The surface this nanobody covered was largely helical, with exposed hydrophobic side chains lying among polar and charged ones. It belonged to a MerR family transcriptional regulator from a Calditrichota bacterium, possibly to just one domain of that protein.

The target sequence was: MVETSSQSGGIQKPKKKLYYSLKQTAVMLEMTPDDIKRWETHFPEIKPVRNRADNRYYTEKDVFLLLFIKDLLNEQKLSFEDARIAIDKYREELVEKENLRLKQTLAEIRMEIDEMLTVLNEPL

The starting nanobody was: EVQLQASGGGLVQPGGSLRLSCAASGIRFGINVMSWYRQAPGKQREVVATISPKGSTYYQDSVEGRFTISRDMAKNTVYLQMNSLKPEDTAVYFCNAIIIRRGLLTYWGQGTQVTVSS

Co-folded model of the target and the binder:
Amino acid sequence: MVETSSQSGGIQKPKKKLYYSLKQTAVMLEMTPDDIKRWETHFPEIKPVRNRADNRYYTEKDVFLLLFIKDLLNEQKLSFEDARIAIDKYREELVEKENLRLKQTLAEIRMEIDEMLTVLNEPL
Amino acid sequence: EVQLQASGGGLVQPGGSLRLSCAASGIRFGINVMSWYRQAPGKQREVVATISPKGSTYYQDSVEGRFTISRDMAKNTVYLQMNSLKPEDTAVYFCNAIIIRRGLLTYWGQGTQVTVSS
Repeated sequence: MVETSSQSGGIQKPKKKLYYSLKQTAVMLEMTPDDIKRWETHFPEIKPVRNRADNRYYTEKDVFLLLFIKDLLNEQKLSFEDARIAIDKYREELVEKENLRLKQTLAEIRMEIDEMLTVLNEPL
Repeated sequence: EVQLQASGGGLVQPGGSLRLSCAASGIRFGINVMSWYRQAPGKQREVVATISPKGSTYYQDSVEGRFTISRDMAKNTVYLQMNSLKPEDTAVYFCNAIIIRRGLLTYWGQGTQVTVSS
């Protein structure tokens, strides 16, 4: 399931969260649903949204992490412990990238505000 | 550069059929997940079907049994065969590619309009 940003007149919060069902995620990862559930036990950073019927919905971040774990375990042949270490480093890098993106956005907004203030403070 | 070119939309009567095509370029064979999404006016974009590099498929419940996603590996093209079309299938359809090798990179094609009306 995909959520996209919809624009109507005015300012709206970005609608950027994409949710994937367990069934779609399993197809994307080429894994069984049971293996994905097992990986949740080993990697508690994977926190799908659940309803009362135990239906799981994964964010884009969760899917990216699952794909990273698959590469670590299946292609790089890491143990769960070594994959644990790599996951921690990956999460630190994601936080740094998100902070940089936010900083860039705030800088752009500040430039727009400074431009408006310049016009308002113009001598008559 | 990754490019996705979707085509095959149009106007059909209820019960009709259409086949959408999405040709991908700049992507290596067998390393990408391909999907079709749709967006009706005033609605959120939703997944319709997904195909993995190994050919495993996923379908949204409302289209399963009516729509078939397939892939021609030689042409790196993904198809959506849409049978028994209903007015609720009216939407702009988008193809999507997810490339794993450099993190998770997501690419969207231009939409193609599908209109089902009598």

Nothing was tested at the bench: every structure and every change in binding came from a model. Residues are numbered sequentially along each chain, without an antibody scheme.

At the outset, the binder's CDR2 lay against target Lys23, Gln24, Val27 and Glu30. CDR1 reached target Met28, and CDR3 reached Phe64 and Leu67. Each round edited the best design so far, which I'll call the parent.

The first round put leucine in place of Ser35 in CDR1, and predicted binding strength came out lower than the parent's. The serine had only grazed target Gln24, and with leucine the model could not place the binder reliably. There may have been little room for a larger, greasy side chain.

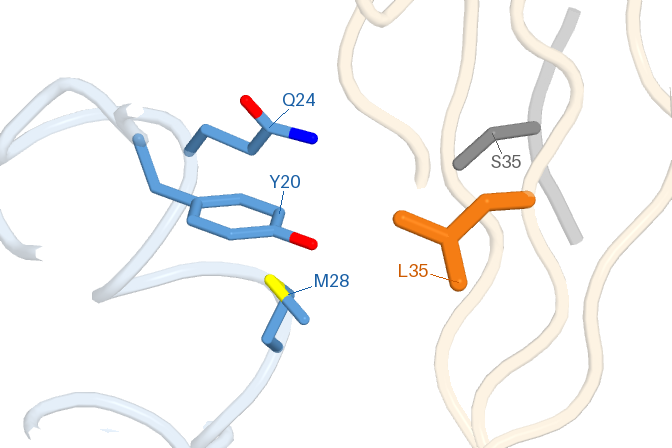
Leucine in place of binder Ser35 near target Tyr20, Gln24 and Met28, with the old side chain gray, the new one orange and target residues blue. Here and below, any dashes link polar atoms that lie close in one sampled model; the text goes by what most predictions agree on, which may be fewer bonds.

With serine in place of Thr57 in CDR2, computed affinity was essentially unchanged. Both residues merely brushed target Val27, so threonine's methyl group probably mattered little. The binder shifted and its Leu104 left target Leu67. The parent stayed.

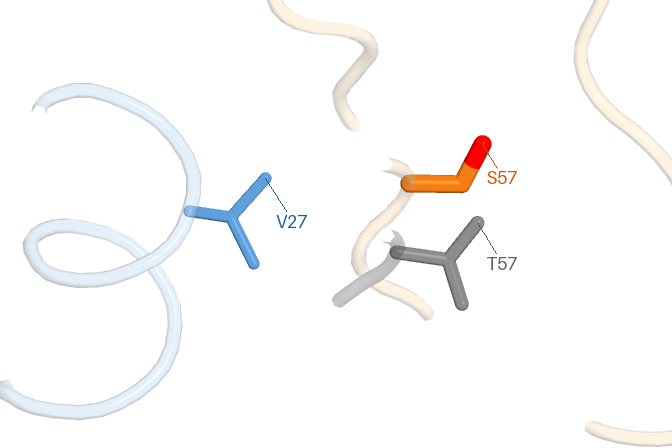
Serine in place of binder Thr57, beside target Val27.

Asparagine in place of Thr106 in CDR3 likely enhanced binding, according to the model. Threonine had hardly reached target Glu60, whereas asparagine hydrogen-bonded to it, plausibly because its amide carries a donor farther from the backbone. The binder also moved, its Leu104 trading target Leu67 for Val63. This design became the parent.

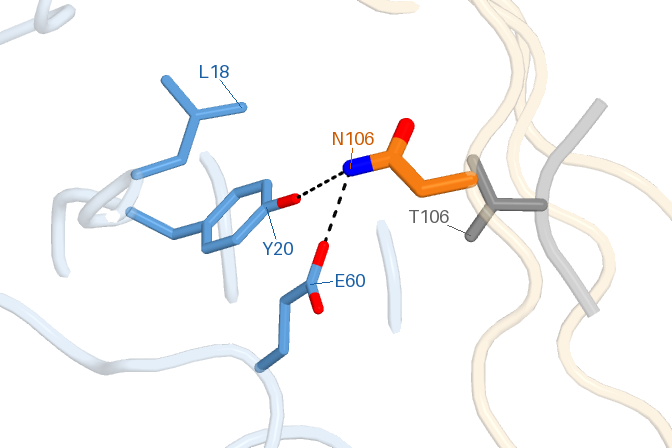
Asparagine in place of binder Thr106, with target Leu18, Tyr20 and Glu60.

Next came serine in place of Phe29 in CDR1, leucine in place of Ser56 in CDR2 and threonine in place of Ile98 in CDR3, and the nanobody became a tighter binder in the prediction. Position 29 had no lasting contact either way. Serine 56 had skimmed target Val27, while leucine lay against Glu30. Position 98 gave up packing on target Tyr20 for a faint touch of Met28. As the binder resettled, its Leu104 took up Tyr20 and its Asn106 reached target Leu18. No single edit could be credited, and all three went forward.

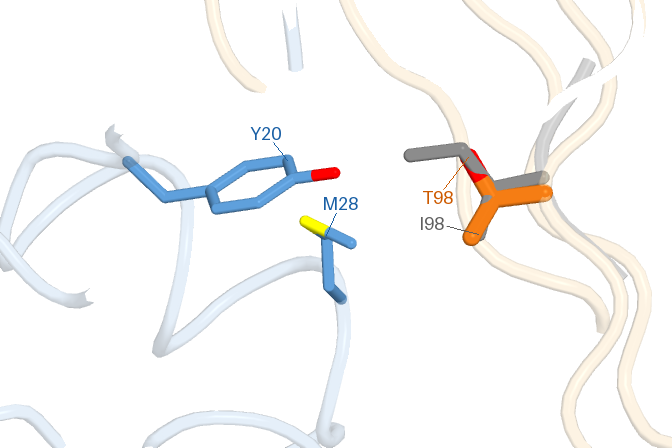
Threonine in place of binder Ile98, with target Tyr20 and Met28.

Once histidines stood in place of Lys54 and Leu56 in CDR2, and tryptophan in place of Arg102 in CDR3, the modelled interaction weakened. His54 kept the packing and backbone hydrogen bond to target Glu30 and added another bond, but His56 only skimmed Val27 and Glu30. Trp102 removed a positive charge near target Lys97 and scarcely met Phe64. Looser packing at 56 may have outweighed the apparent gains, and the edits were dropped.

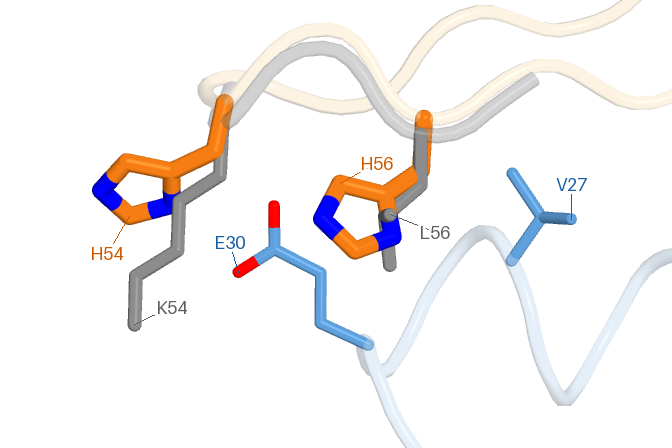
Histidines in place of binder Lys54 and Leu56, with target Val27 and Glu30.

For methionine in place of Val33 in CDR1, predicted binding strength fell below the parent's. Both side chains packed against target Met28, so the contacts offered no clear explanation. The binder did shift, perhaps to accommodate the longer chain. Valine stayed.

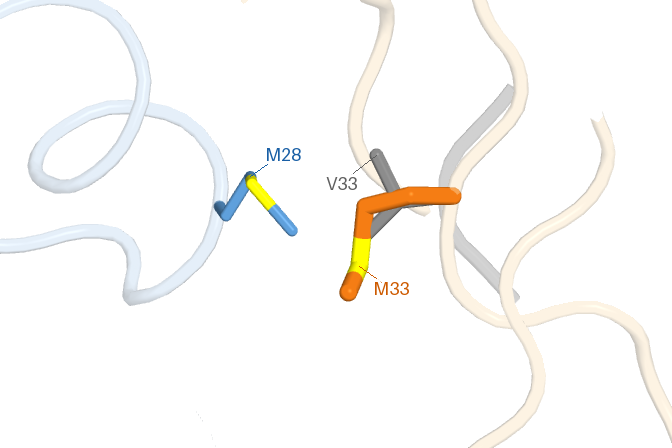
Methionine in place of binder Val33, against target Met28.

After lysine in place of Ser52 and asparagine in place of Leu56 in CDR2, with alanine in place of Gly103 in CDR3, computed affinity was sharply reduced. In the parent, Ser52 nestled against target Val27 and hydrogen-bonded to Glu30, Leu56 rested on Glu30, and Gly103 grazed Phe64. The variant had no dependable docking position and was discarded. Lysine might seem a natural partner for glutamate, but it may have been too long for serine's niche.

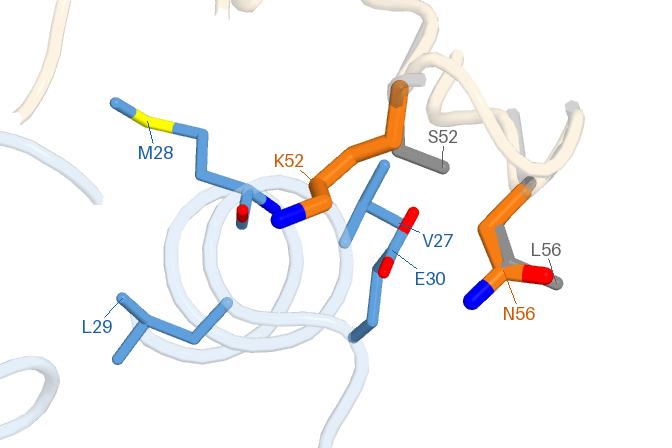
Lysine in place of binder Ser52 and asparagine in place of Leu56, laid onto the parent's pose near target Val27, Met28, Leu29 and Glu30.

Tyrosine in place of Ser52, threonine in place of Leu56 and proline in place of Gly103 likely diminished binding greatly, the model said. Again it found no convincing arrangement, and the parent stood. A ring at 52 could have crowded target Val27 and Glu30, though proline could also have distorted CDR3.

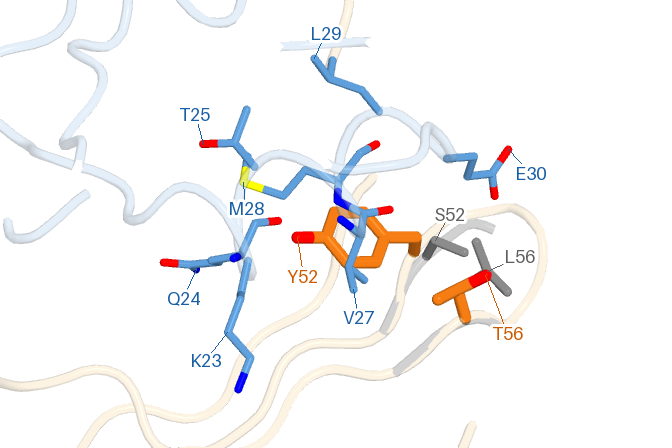
Tyrosine in place of binder Ser52 and threonine in place of Leu56, laid onto the parent's pose beside target Lys23 to Thr25 and Val27 to Glu30.

With threonine in place of Val33, arginine in place of Leu56 and threonine in place of Asn106, the nanobody was expected to be a weaker binder. Thr33 still met target Met28. Arg56 kept Glu30, added Val27 and hydrogen-bonded to the backbone of Met31. Thr106 held the bond to target Glu60 but lost asparagine's bond to Tyr20 and packing on Leu18. Binder Ile100 also left target Phe64, and Leu104 left Tyr20. These CDR3 losses may have outweighed arginine's gains, and nothing was kept.

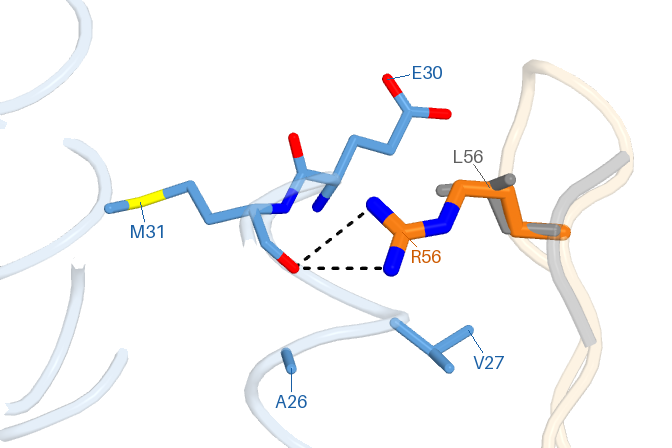
Arginine in place of binder Leu56, with target Ala26, Val27, Glu30 and Met31.

When isoleucine came in place of Val33, along with valine in place of Leu104 and serine in place of Leu105 in CDR3, the predicted interaction strengthened. Ile33 kept target Met28 and added Leu67. Leu104 had lain on target Tyr20, Glu60, Val63 and Phe64, but in the shifted complex Val104 sat among Phe64, Leu67, Phe68 and Tyr90, a hydrophobic, aromatic setting suited to valine. Position 105 made no consistent contact before or after.

Binder framework residues Tyr37, Gln44 and Arg45 gained target Leu18, Lys16 and Pro14, respectively. Meanwhile binder Ile100 lost Phe64, and Asn106 lost Leu18 and its bond to Tyr20. The three edits shared the credit and made the new parent.

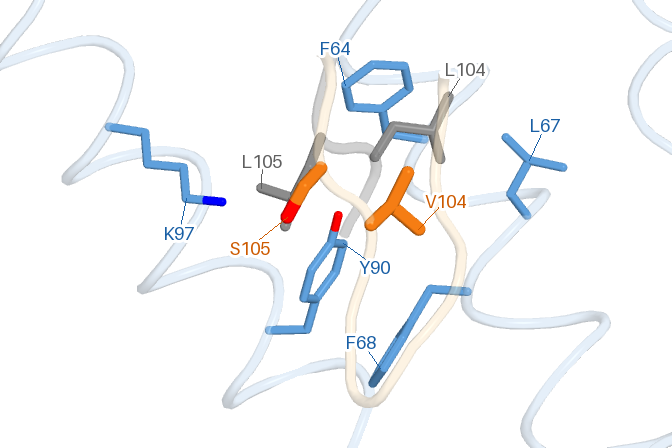
Valine in place of binder Leu104 and serine in place of Leu105, with the old binder laid onto the new pose near target Phe64, Leu67, Phe68, Tyr90 and Lys97.

For asparagine in place of Ser35 in CDR1, with tyrosine in place of Thr50 and serine in place of Tyr58 in CDR2, modelled binding strength was far below the parent's. All three original residues had met target Gln24: Ser35 lightly, Thr50 through a hydrogen bond, and Tyr58 while also covering Lys23 and Val27. The variant could not be docked with any certainty and was set aside. Adding bulk at two positions while removing a ring probably spoiled the fit around Gln24.

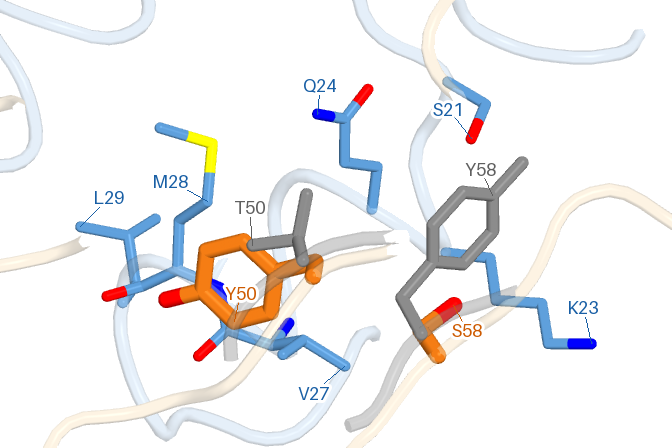
Serine in place of binder Tyr58 and tyrosine in place of Thr50, laid onto the parent's pose near target Ser21, Lys23, Gln24, Val27, Met28 and Leu29.

After lysine in place of Val104, predicted affinity was reduced. Of valine's hydrophobic partners, lysine kept only a glancing touch of target Phe64, presumably because its charge was costly to bury. The binder moved, gaining a bond from Asn106 to target Glu60 and some packing, but its Arg45 lost Pro14, Thr98 lost Phe64 and Ile100 lost Asp71. Valine was retained.

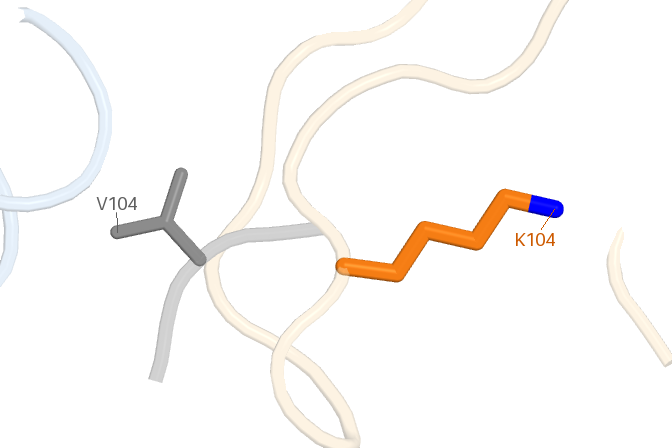
Lysine in place of binder Val104, with the old binder laid onto the new pose and no target residue near enough to draw.

By the model's account, leucines in place of Ser52 and Tyr59 in CDR2 and of Ile100 in CDR3 likely cut binding severely. Tyr59 had only brushed target Lys23, while Ile100 had packed against Leu67 and Asp71. No trustworthy complex emerged, and the parent remained. Every design that enlarged Ser52 ended this way, suggesting a tight space by target Val27 and Glu30, although that position was never edited alone.

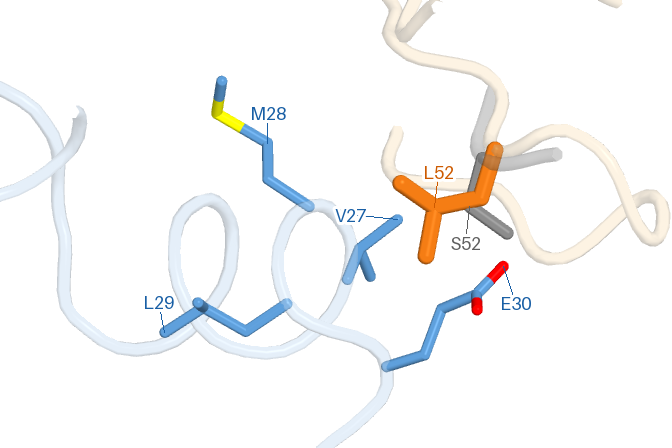
Leucine in place of binder Ser52, laid onto the parent's pose near target Val27, Met28, Leu29 and Glu30.

With arginine in place of Leu56 and leucines in place of Thr98 and Val104, the nanobody became a weaker binder in the model. Arg56 again reached target Val27, Glu30 and the Met31 backbone. However, Leu98 left target Phe64 and only grazed Tyr20 and Met28, while Leu104 kept Phe64 alone. The shifted binder gained the Asn106 bond to target Glu60 but let go of Pro14, Lys16 and Asp71. The longer CDR3 side chains may have fitted less snugly, and the edits were dropped.

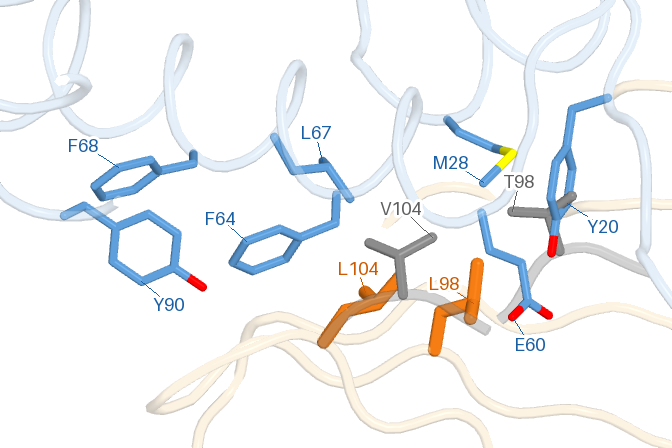
Leucines in place of binder Val104 and Thr98, with target Tyr20, Met28, Glu60, Phe64, Leu67, Phe68 and Tyr90.

Once serine alone was introduced in place of Tyr58, the computed interaction weakened greatly. The ring had spanned target Lys23, Gln24 and Val27, and serine reached only Val27. The binder shifted, with framework Trp108 losing target Lys13 and Tyr37 gaining a hydrogen bond to Tyr20. The ring's broad cover of the helix seemed to be what mattered, and tyrosine stayed.

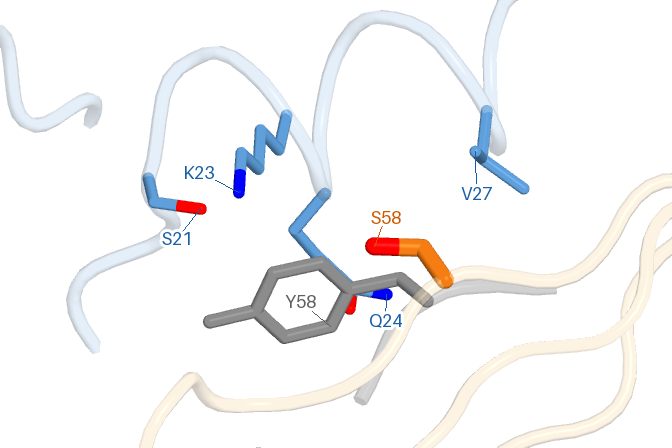
Serine in place of binder Tyr58, with target Ser21, Lys23, Gln24 and Val27.

For alanine in place of Thr98, predicted binding strength was lower than the parent's. Threonine had rested on target Phe64, whereas alanine just skimmed Met28. The binder moved, and its Lys54 formed a salt bridge with target Glu30, among other new contacts, but Ile33 lost Leu67, Tyr37 lost Leu18 and Gln44 lost Lys16. Alanine was probably too small to support the parent's arrangement, so threonine remained.

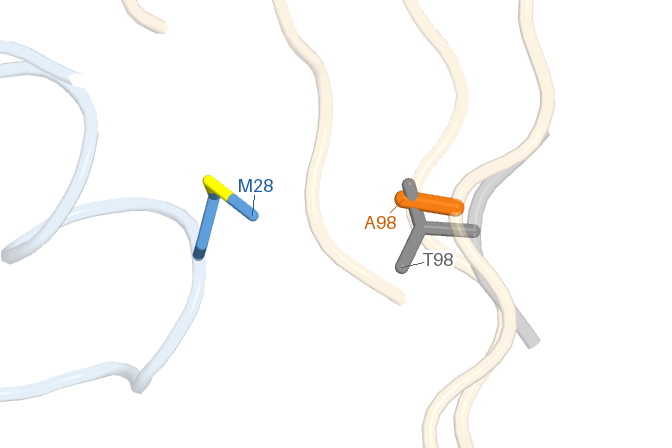
Alanine in place of binder Thr98, with the old binder laid onto the new pose near target Met28.

After phenylalanine in place of Leu56, leucine in place of Ile100 and glycine in place of Asn106, computed affinity was reduced. Phe56 still lay on target Glu30. Leu100 exchanged firm packing on target Leu67 and Asp71 for light touches of Met28, Leu29, Val63 and Leu67, and Gly106 gave up Phe64. In the altered pose, binder Lys54 paired with target Glu30 and Val104 gained Glu60 and Val63, but Ile33 lost Leu67 and the framework lost Pro14 and Lys16. Looser CDR3 packing was a plausible cause, and the parent stood.

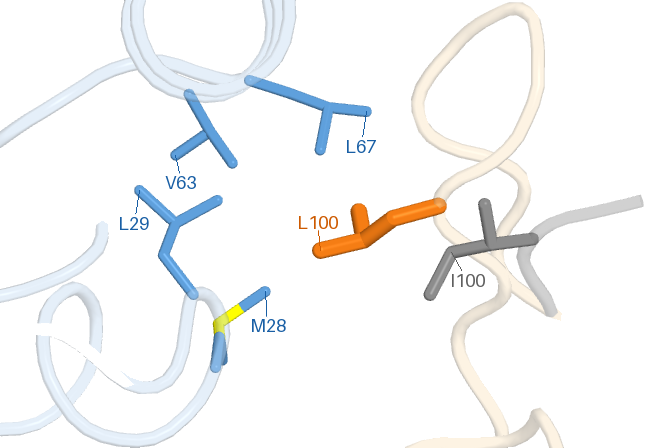
Leucine in place of binder Ile100, with the old binder laid onto the new pose near target Met28, Leu29, Val63 and Leu67.

The best design overall therefore came from the tenth round, carrying Ser29, Ile33, Leu56, Thr98, Val104, Ser105 and Asn106. It was predicted to bind far better than the starting nanobody, with a confidently modelled interface.

Its sequence was: EVQLQASGGGLVQPGGSLRLSCAASGIRSGINIMSWYRQAPGKQREVVATISPKGLTYYQDSVEGRFTISRDMAKNTVYLQMNSLKPEDTAVYFCNATIIRRGVSNYWGQGTQVTVSS

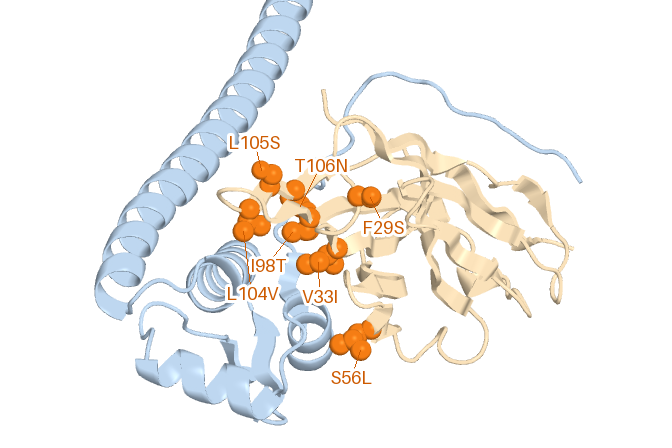
The whole final complex, with the target pale blue, the binder pale orange and side chains that differ from the start as orange spheres.

So what did this target want? Along its Lys23 to Glu30 stretch, the predictions favored a broad ring at binder position 58, where tyrosine had the clearest single-edit support. They also favored small hydroxyl residues, with Thr50 bonding to target Gln24 and Ser52 to Glu30, while binder Lys54 and Leu56 lay against that same glutamate.

On the hydrophobic patch formed by target Met28, Phe64, Leu67, Phe68 and Tyr90, they favored compact, beta-branched side chains: Ile33, Thr98, Ile100 and Val104, though much of that evidence came from combined edits. Asparagine was preferred to threonine at 106, even as its partner changed from target Glu60 to Phe64. The binder's framework completed the interface, with Tyr37, Gln44, Arg45, Trp108 and Gln110 lying along the target between Gly10 and Leu18.

The predictions argued against bulk at binder position 35, and probably at 50 and 52, and against methionine at 33, lysine at 104, or trimming 58 or 98. An extra hydrogen bond or salt bridge repeatedly failed to rescue designs that gave up close packing elsewhere.